# Mutating a minibinder against a Sphingomonas acylphosphatase

We started with a 94-residue minibinder whose first helix lay across an acylphosphatase from an unclassified Sphingomonas. Every structure and binding effect described here was computed, and none was measured.

The target: MRRIFITGKVHNVGYRAWAIRRANELRLAGWVRNLKDGRVEILAAGEEDAVSALIEDCRTGSEFSRVDTVIAEAATDRMPKGFTKRFTV

The starting binder: QNFNGLIEVREKKVDLGGAKLVPLSADDVDLVTVERGRLVRNEDGTYTLPVTVTILGVRKERVIRAKAEPLIEDAILNAMDRAYERYQELRRQQ

A model of the two together, with the target as the first chain:
């Protein structure tokens, strides 16, 4: 399980919608949300290779995004069901 | 940047009959429903989508406008965030 933080032009550019589609394609559980400081936060759980693929794809993101950094770290959150949006915090 | 050009349809006040609004956490997205109207491509190349967002009986009608079709889905997620923020404001005013 990994927690991922993305910086750059990642709000209002379809990044969360892209992440949901990509995580479902990879059969990952977790969630995505905007942070009020301008970042996007993702929790991703599933096969290690699939989680690694999502992290790599975060550097490209959605068509209109411009990604500056992708930082991933180990996470110990409660196991999520499905892959969902969470409200902006 | 692509502000979706959201055109606020004047929010109807919801009469809850004195009912208290329950607390919601950021994790309570399952308590939100979104009803989509017809997606229209405008003559200027932008897209318009009417939506209704409902959170625990608090209902808001909005019109999403976006410069490109892939941005419509993100604008829907933004509409959910705005409804959540408004719901929390209403709760604080109780």
């Amino acid at each position: 399980m990994r927690r991922i933080f993305i910086t750059g032009k990642v709000h209002n550019v379809g990044y969360r919608a892209w992440a949901i589609r990509r995580a479902n394609e990879l059969r990952l559980a977790g969630w995505v949300r905007n942070l009020k400081d301008g970042r996007v936060e993702i929790l991703a759980a599933g096969e290690e290779d699939a989680v690694s693929a999502l992290i790599e794809d975060c550097r490209t993101g959605s068509e209109f995004s411009r990604v500056d950094t992708v930082i991933a770290e180990a996470a110990t959150d409660r196991m999520p069901k499905g892959f969902t949006k969470r409200f902006t915090v | 940047q692509n502000f979706n050009g959201l055109i606020e349809v004047r929010e109807k006040k919801v009469d809850l009959g004195g009912a208290k609004l329950v607390p919601l956490s950021a994790d309570d997205v399952d308590l939100v429903t979104v009803e989509r109207g017809r997606l229209v491509r405008n003559e200027d190349g932008t897209y318009t989508l009417p939506v209704t967002v409902t959170i625990l009986g608090v209902r808001k009608e909005r019109v999403i406008r976006a410069k490109a079709e892939p941005l419509i889905e993100d604008a829907i997620l933004n509409a959910m965030d705005r409804a959540y923020e408004r719901y929390q404001e209403l709760r604080r005013q109780q």

At one end of the helix, binder A68, P70 and L71 rested against target F64. Further along, binder D74, N78 and D81 made polar contacts with target R16. Beside the helix, binder A26, D27, V29 and V32 met the target's tail around K85, R86 and F87. This design was our first lead.

## V29Q, D81Q and Y84V

With V29Q, D81Q and Y84V, the predicted effect was strongly negative, and no reliable pose emerged. Binder D81 had formed salt bridges with target R16 and K85, while V29 and Y84 lay against target F87. Glutamine lacks aspartate's charge and valine lacks tyrosine's ring, so either loss could have mattered.

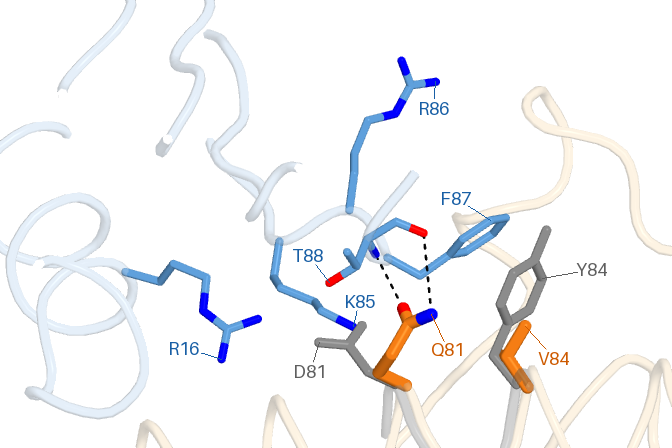
Binder D81Q and Y84V near target R16, K85, F87 and T88, with old side chains gray, new ones orange and target residues blue. Here and below, any dashes link polar atoms that lie close in one sampled model; the text follows the consensus of the predictions, so the two can differ.

## N2I and D74L

The mutant with N2I and D74L scored far below the current lead and could not be placed with confidence. Binder N2, in a loop, had only grazed target N12, but D74 had bonded to that residue's backbone and paired with target R16. Leucine can do neither, making D74L the likelier cause.

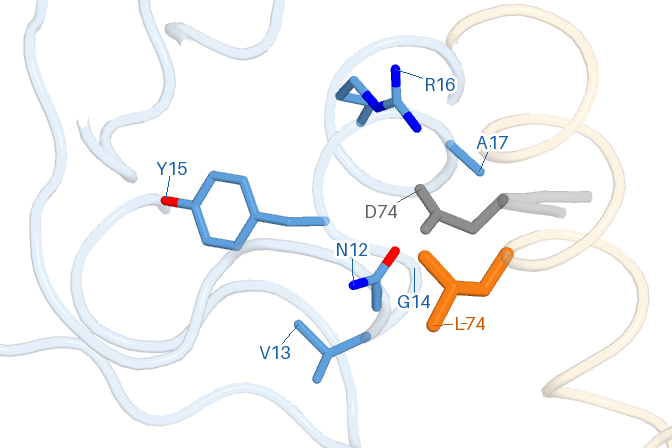
Binder D74L, overlaid on the earlier pose, near target N12, G14 and R16.

## P70Y, N78Q and D81Q

P70Y, N78Q and D81Q made the modelled interface deteriorate sharply, leaving the pose uncertain. A bulky ring replaced the proline against target F64, the amide bonding to target N12 and R16 grew longer, and binder position 81 again lost its charge. Their separate costs remained unknown.

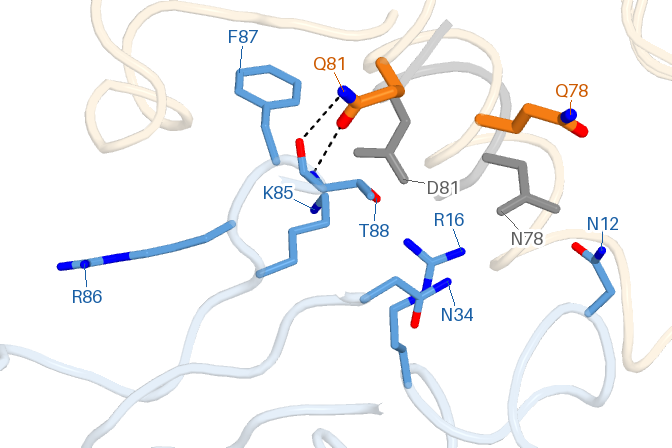
Binder D81Q and N78Q near target N12, R16, K85 and T88.

## D27S, P70V and D74S

For D27S, P70V and D74S, the predicted effect was also strongly negative, with no dependable pose. Binder D27 and D74 had paired with target R86 and R16 respectively. Serine is short and neutral, so lost charge pairing was a plausible cause, though the valine substituted beside target F64 may have contributed.

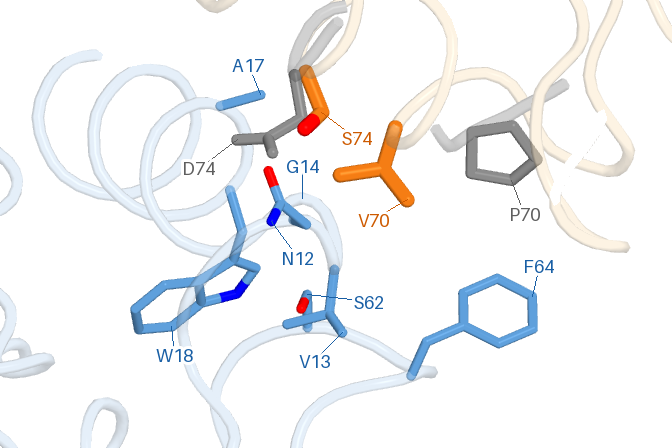
Binder D74S and P70V near target N12, G14 and F64.

## A68W and L77F

Combining A68W with L77F gave a mutant that scored below the current lead. Binder F77 kept leucine's packing against target R16 and K85 and reached target A17 and I20, but lost a backbone hydrogen bond to K85. Binder W68 made no lasting contact, and L71 also left target F64, suggesting that tryptophan fitted poorly in this loop.

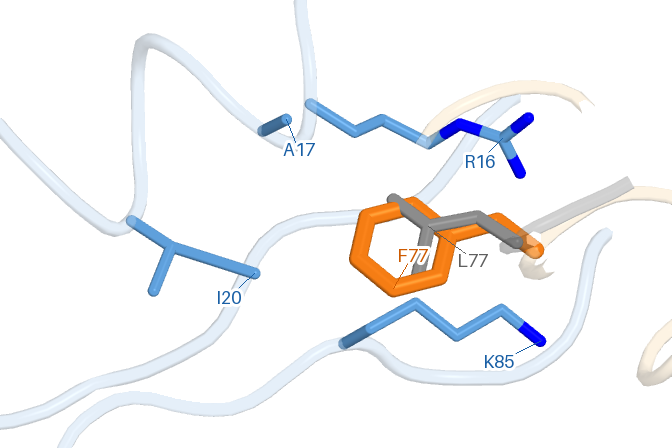
Binder L77F near target R16, A17, I20 and K85.

## V29Q, M80E and Y84K

V29Q, M80E and Y84K scored about level with the current lead, which we kept. Binder E80 turned packing against target K85 into a salt bridge, and Q29 and K84 still touched target F87. However, binder A26 lost its backbone bond to that phenylalanine, and packing on target R86 receded. Gains and losses may have cancelled.

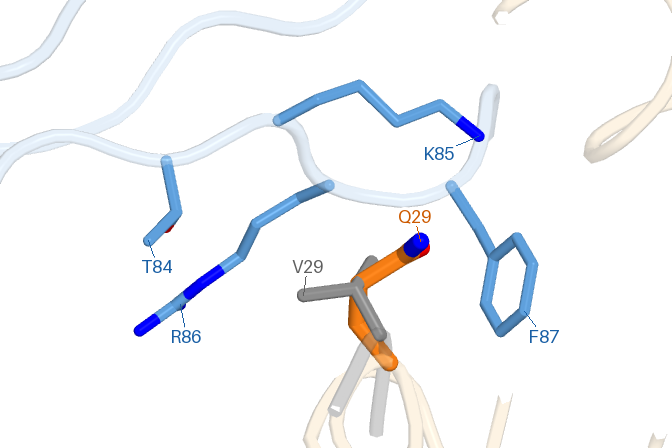
Binder V29Q near target K85, R86 and F87.

## D27E and L77F

With D27E and L77F, the modelled interface improved, and this mutant became the current lead. Binder E27 preserved the salt bridge to target R86, while F77 again spread onto target A17 and I20, a nonpolar helix surface suited to a broad ring. Credit could not be divided, but the result cast further suspicion on A68W in the earlier pairing.

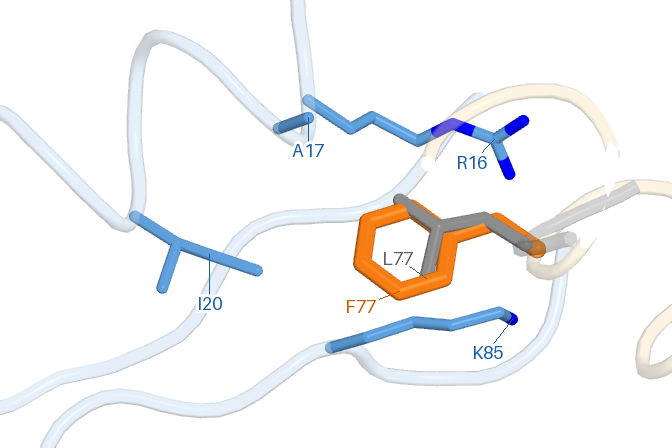
Binder L77F beside target R16, A17, I20 and K85.

## E27L, F77R and Y84R

The predicted effect of E27L, F77R and Y84R was strongly negative, and no convincing pose remained. The binder gave up an acid facing target R86 and swapped rings for arginines near target R16, K85 and F87. Repulsion from this already positive surface was a reasonable explanation.

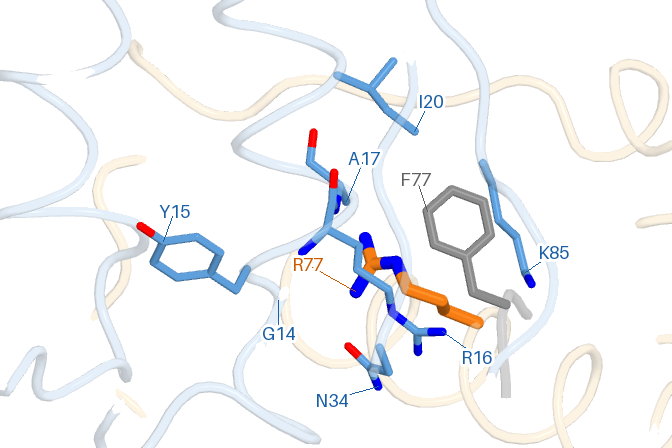
Binder F77R, overlaid on the earlier pose, near target R16, A17, I20 and K85.

## L6P and V32W

L6P with V32W scored far below the current lead. Binder position 6 had no steady contact before or after, and W32, on the second strand, touched target F87 as valine had. Nearby, binder A26 lost its backbone bond to target F87 and V29 left target K85, perhaps because the larger ring shifted the target's tail.

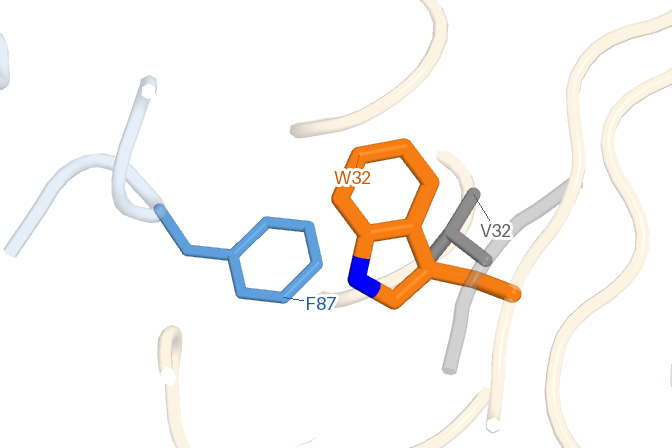
Binder V32W beside target F87.

## R10E and V32W

Under R10E and V32W, the modelled interface deteriorated. Binder position 10, on the first strand, stayed clear of the target. W32 still met target F87, with the same losses at binder A26 and V29, and E27 stopped packing on target R86. New backbone bonds from binder D74 to target N12 and V13 apparently did not compensate.

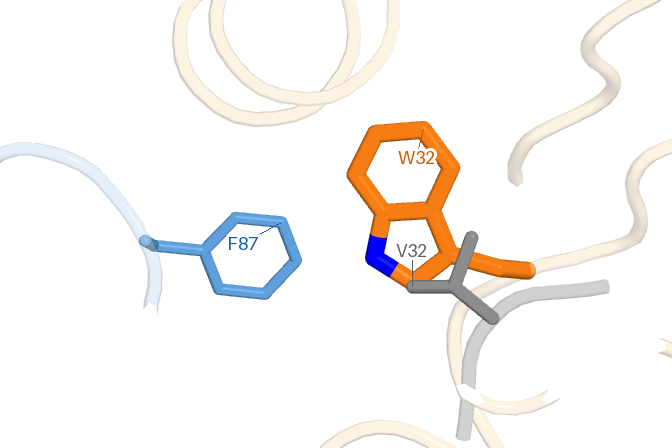
Binder V32W against target F87.

## L71Y, E73P and F77V

The mutant carrying L71Y, E73P and F77V fell far below the current lead, without a trustworthy pose. Binder L71 had nestled against target V13 and F64, and E73 against target A17. Tyrosine might crowd the former site, proline can disrupt a helix, and valine offers much less surface than the ring it replaced.

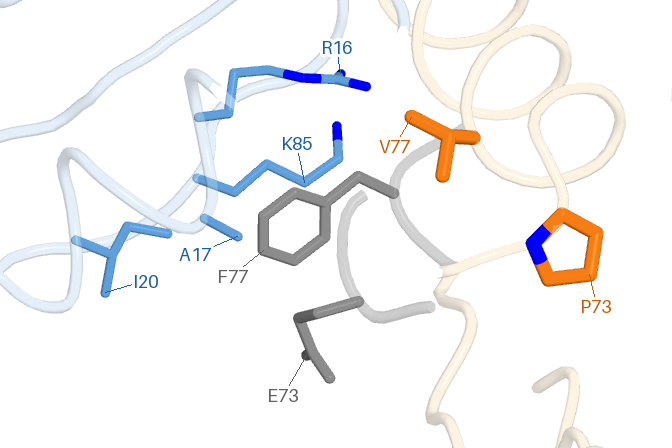
Binder F77V and E73P, overlaid on the earlier pose, near target R16, A17, I20 and K85.

## V29E and E69P

For V29E and E69P, the predicted effect was positive, and both were carried forward. Binder E29 packed on target R86 and F87, where valine had touched K85 and F87, bringing an acid into basic surroundings. Binder P69 made no steady contact, but proline often suits the start of a helix. Elsewhere, binder L6 reached target F64 and D74 gained backbone bonds, while E27 lost its salt bridge, so no single contact explained the gain.

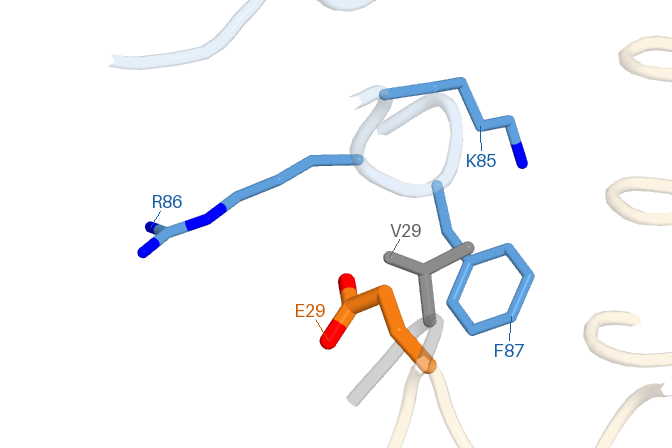
Binder V29E near target K85, R86 and F87.

## E29I, P69E and F77Q

E29I, P69E and F77Q caused the modelled interface to deteriorate severely, and the pose became unreliable. These mutations removed both recent additions and put a polar amide against target A17 and I20. Since earlier leads had managed without E29 or P69, losing the binder's nonpolar packing at 77 was a plausible contributor.

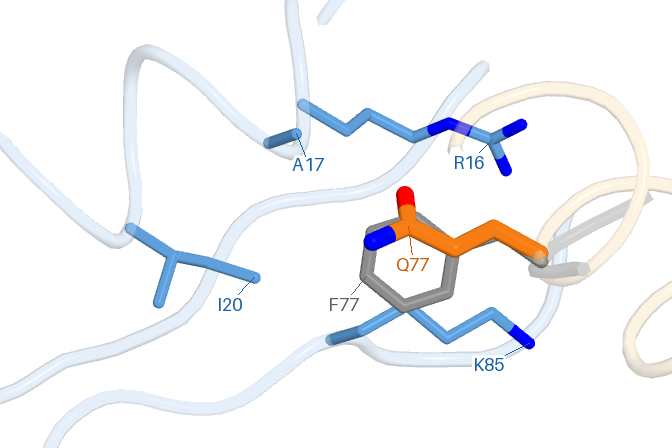
Binder F77Q, overlaid on the earlier pose, near target R16, A17, I20 and K85.

## L6P and R38E

L6P and R38E together scored below the current lead. Binder L6 now had a contact to lose, and proline gave up that packing on target F64. This may have mattered, although loop position 38, which had no steady target contact, could have acted indirectly.

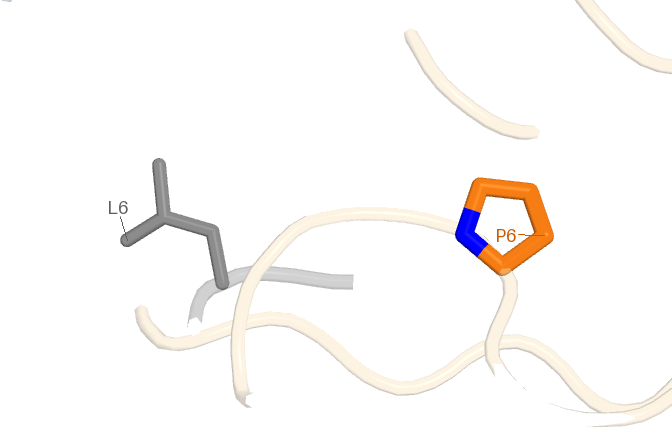
Binder L6P, with the old binder overlaid on the new pose and no target residue close enough to draw.

## R10E, K60F and M80E

The modelled interface improved with R10E, K60F and M80E, giving us a new lead. Binder M80 had only brushed the target, whereas E80 formed a salt bridge with target K85. Binder E29 also paired with that lysine and bonded to the backbone of target F87. Binder strand positions 10 and 60 made no steady contact, but shedding their positive charges may have helped against a basic site.

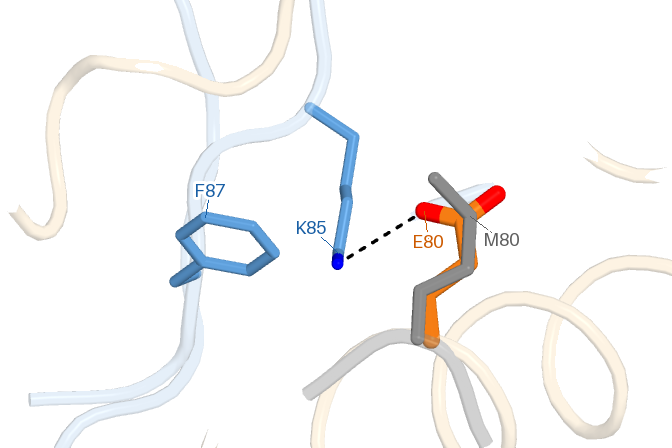
Binder M80E near target K85 and F87.

## T46S and T52I

The predicted effect of T46S and T52I was about neutral, and neither was kept. Both lay on the binder's fourth strand, with no steady target contact before or after, which fitted the outcome.

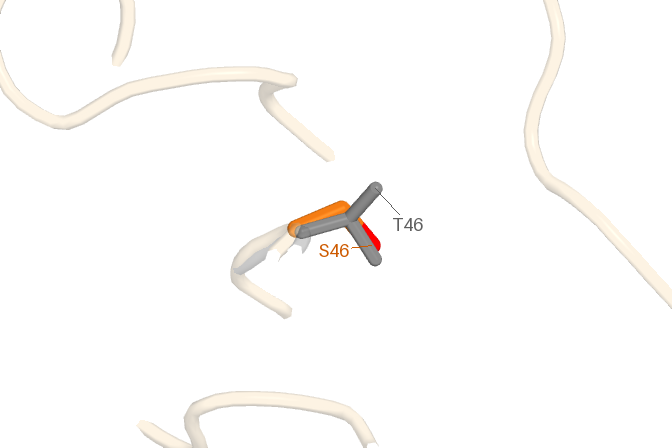
Binder T46S, with no target residue close enough to draw.

## L6P, V32W and R38E

L6P, V32W and R38E scored about the same as the current lead, which stayed in place. Binder P6 left target F64, W32 still touched target F87, and E38 stayed clear. Binder E29 switched its salt bridge from target K85 to R86, and F77 gained a backbone bond to target K85. These exchanges did not clearly explain why mutations from earlier, poorer mutants were tolerated here.

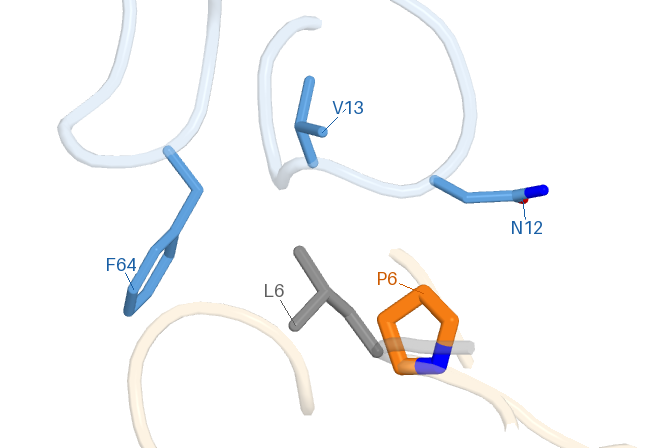
Binder L6P near target N12, V13 and F64.

## What the predictions favor

The best design carried R10E, D27E, V29E, K60F, E69P, L77F and M80E. It scored far above the start, with a confidently modelled interface.

Its sequence: QNFNGLIEVEEKKVDLGGAKLVPLSAEDEDLVTVERGRLVRNEDGTYTLPVTVTILGVRFERVIRAKAPPLIEDAIFNAEDRAYERYQELRRQQ

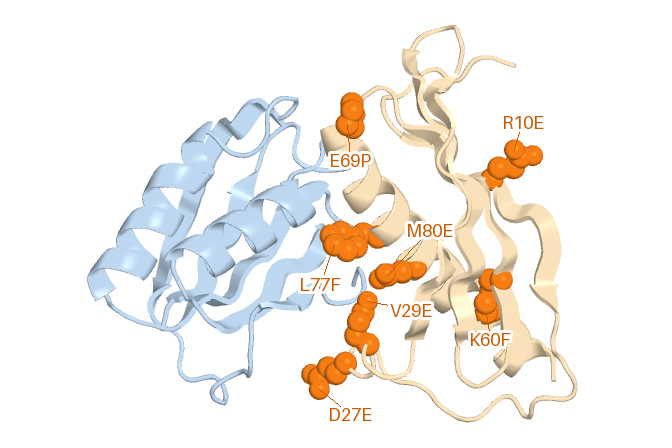
The final complex, with the target pale blue, the binder pale orange and side chains that differ from the start as orange spheres.

The predictions favor acids facing the target's basic residues: binder D74 and D81 against target R16, and binder E29, E80 and D81 against target K85. Binder N78 added hydrogen bonds to target N12 and R16, and binder E85 paired with target K36.

They also favor nonpolar packing around those charges: binder F77 on target A17 and I20, binder L6, A68 and L71 on target F64, and binder V32 and Y84 on target F87.

They argue against neutralizing binder 74 or 81, putting a small, polar or positive residue at 77, or introducing proline in mid-helix. Tryptophan at binder 32 or 68 never appeared in an improved mutant. Because mutations always came in groups, these preferences remain inferences from the modelled combinations.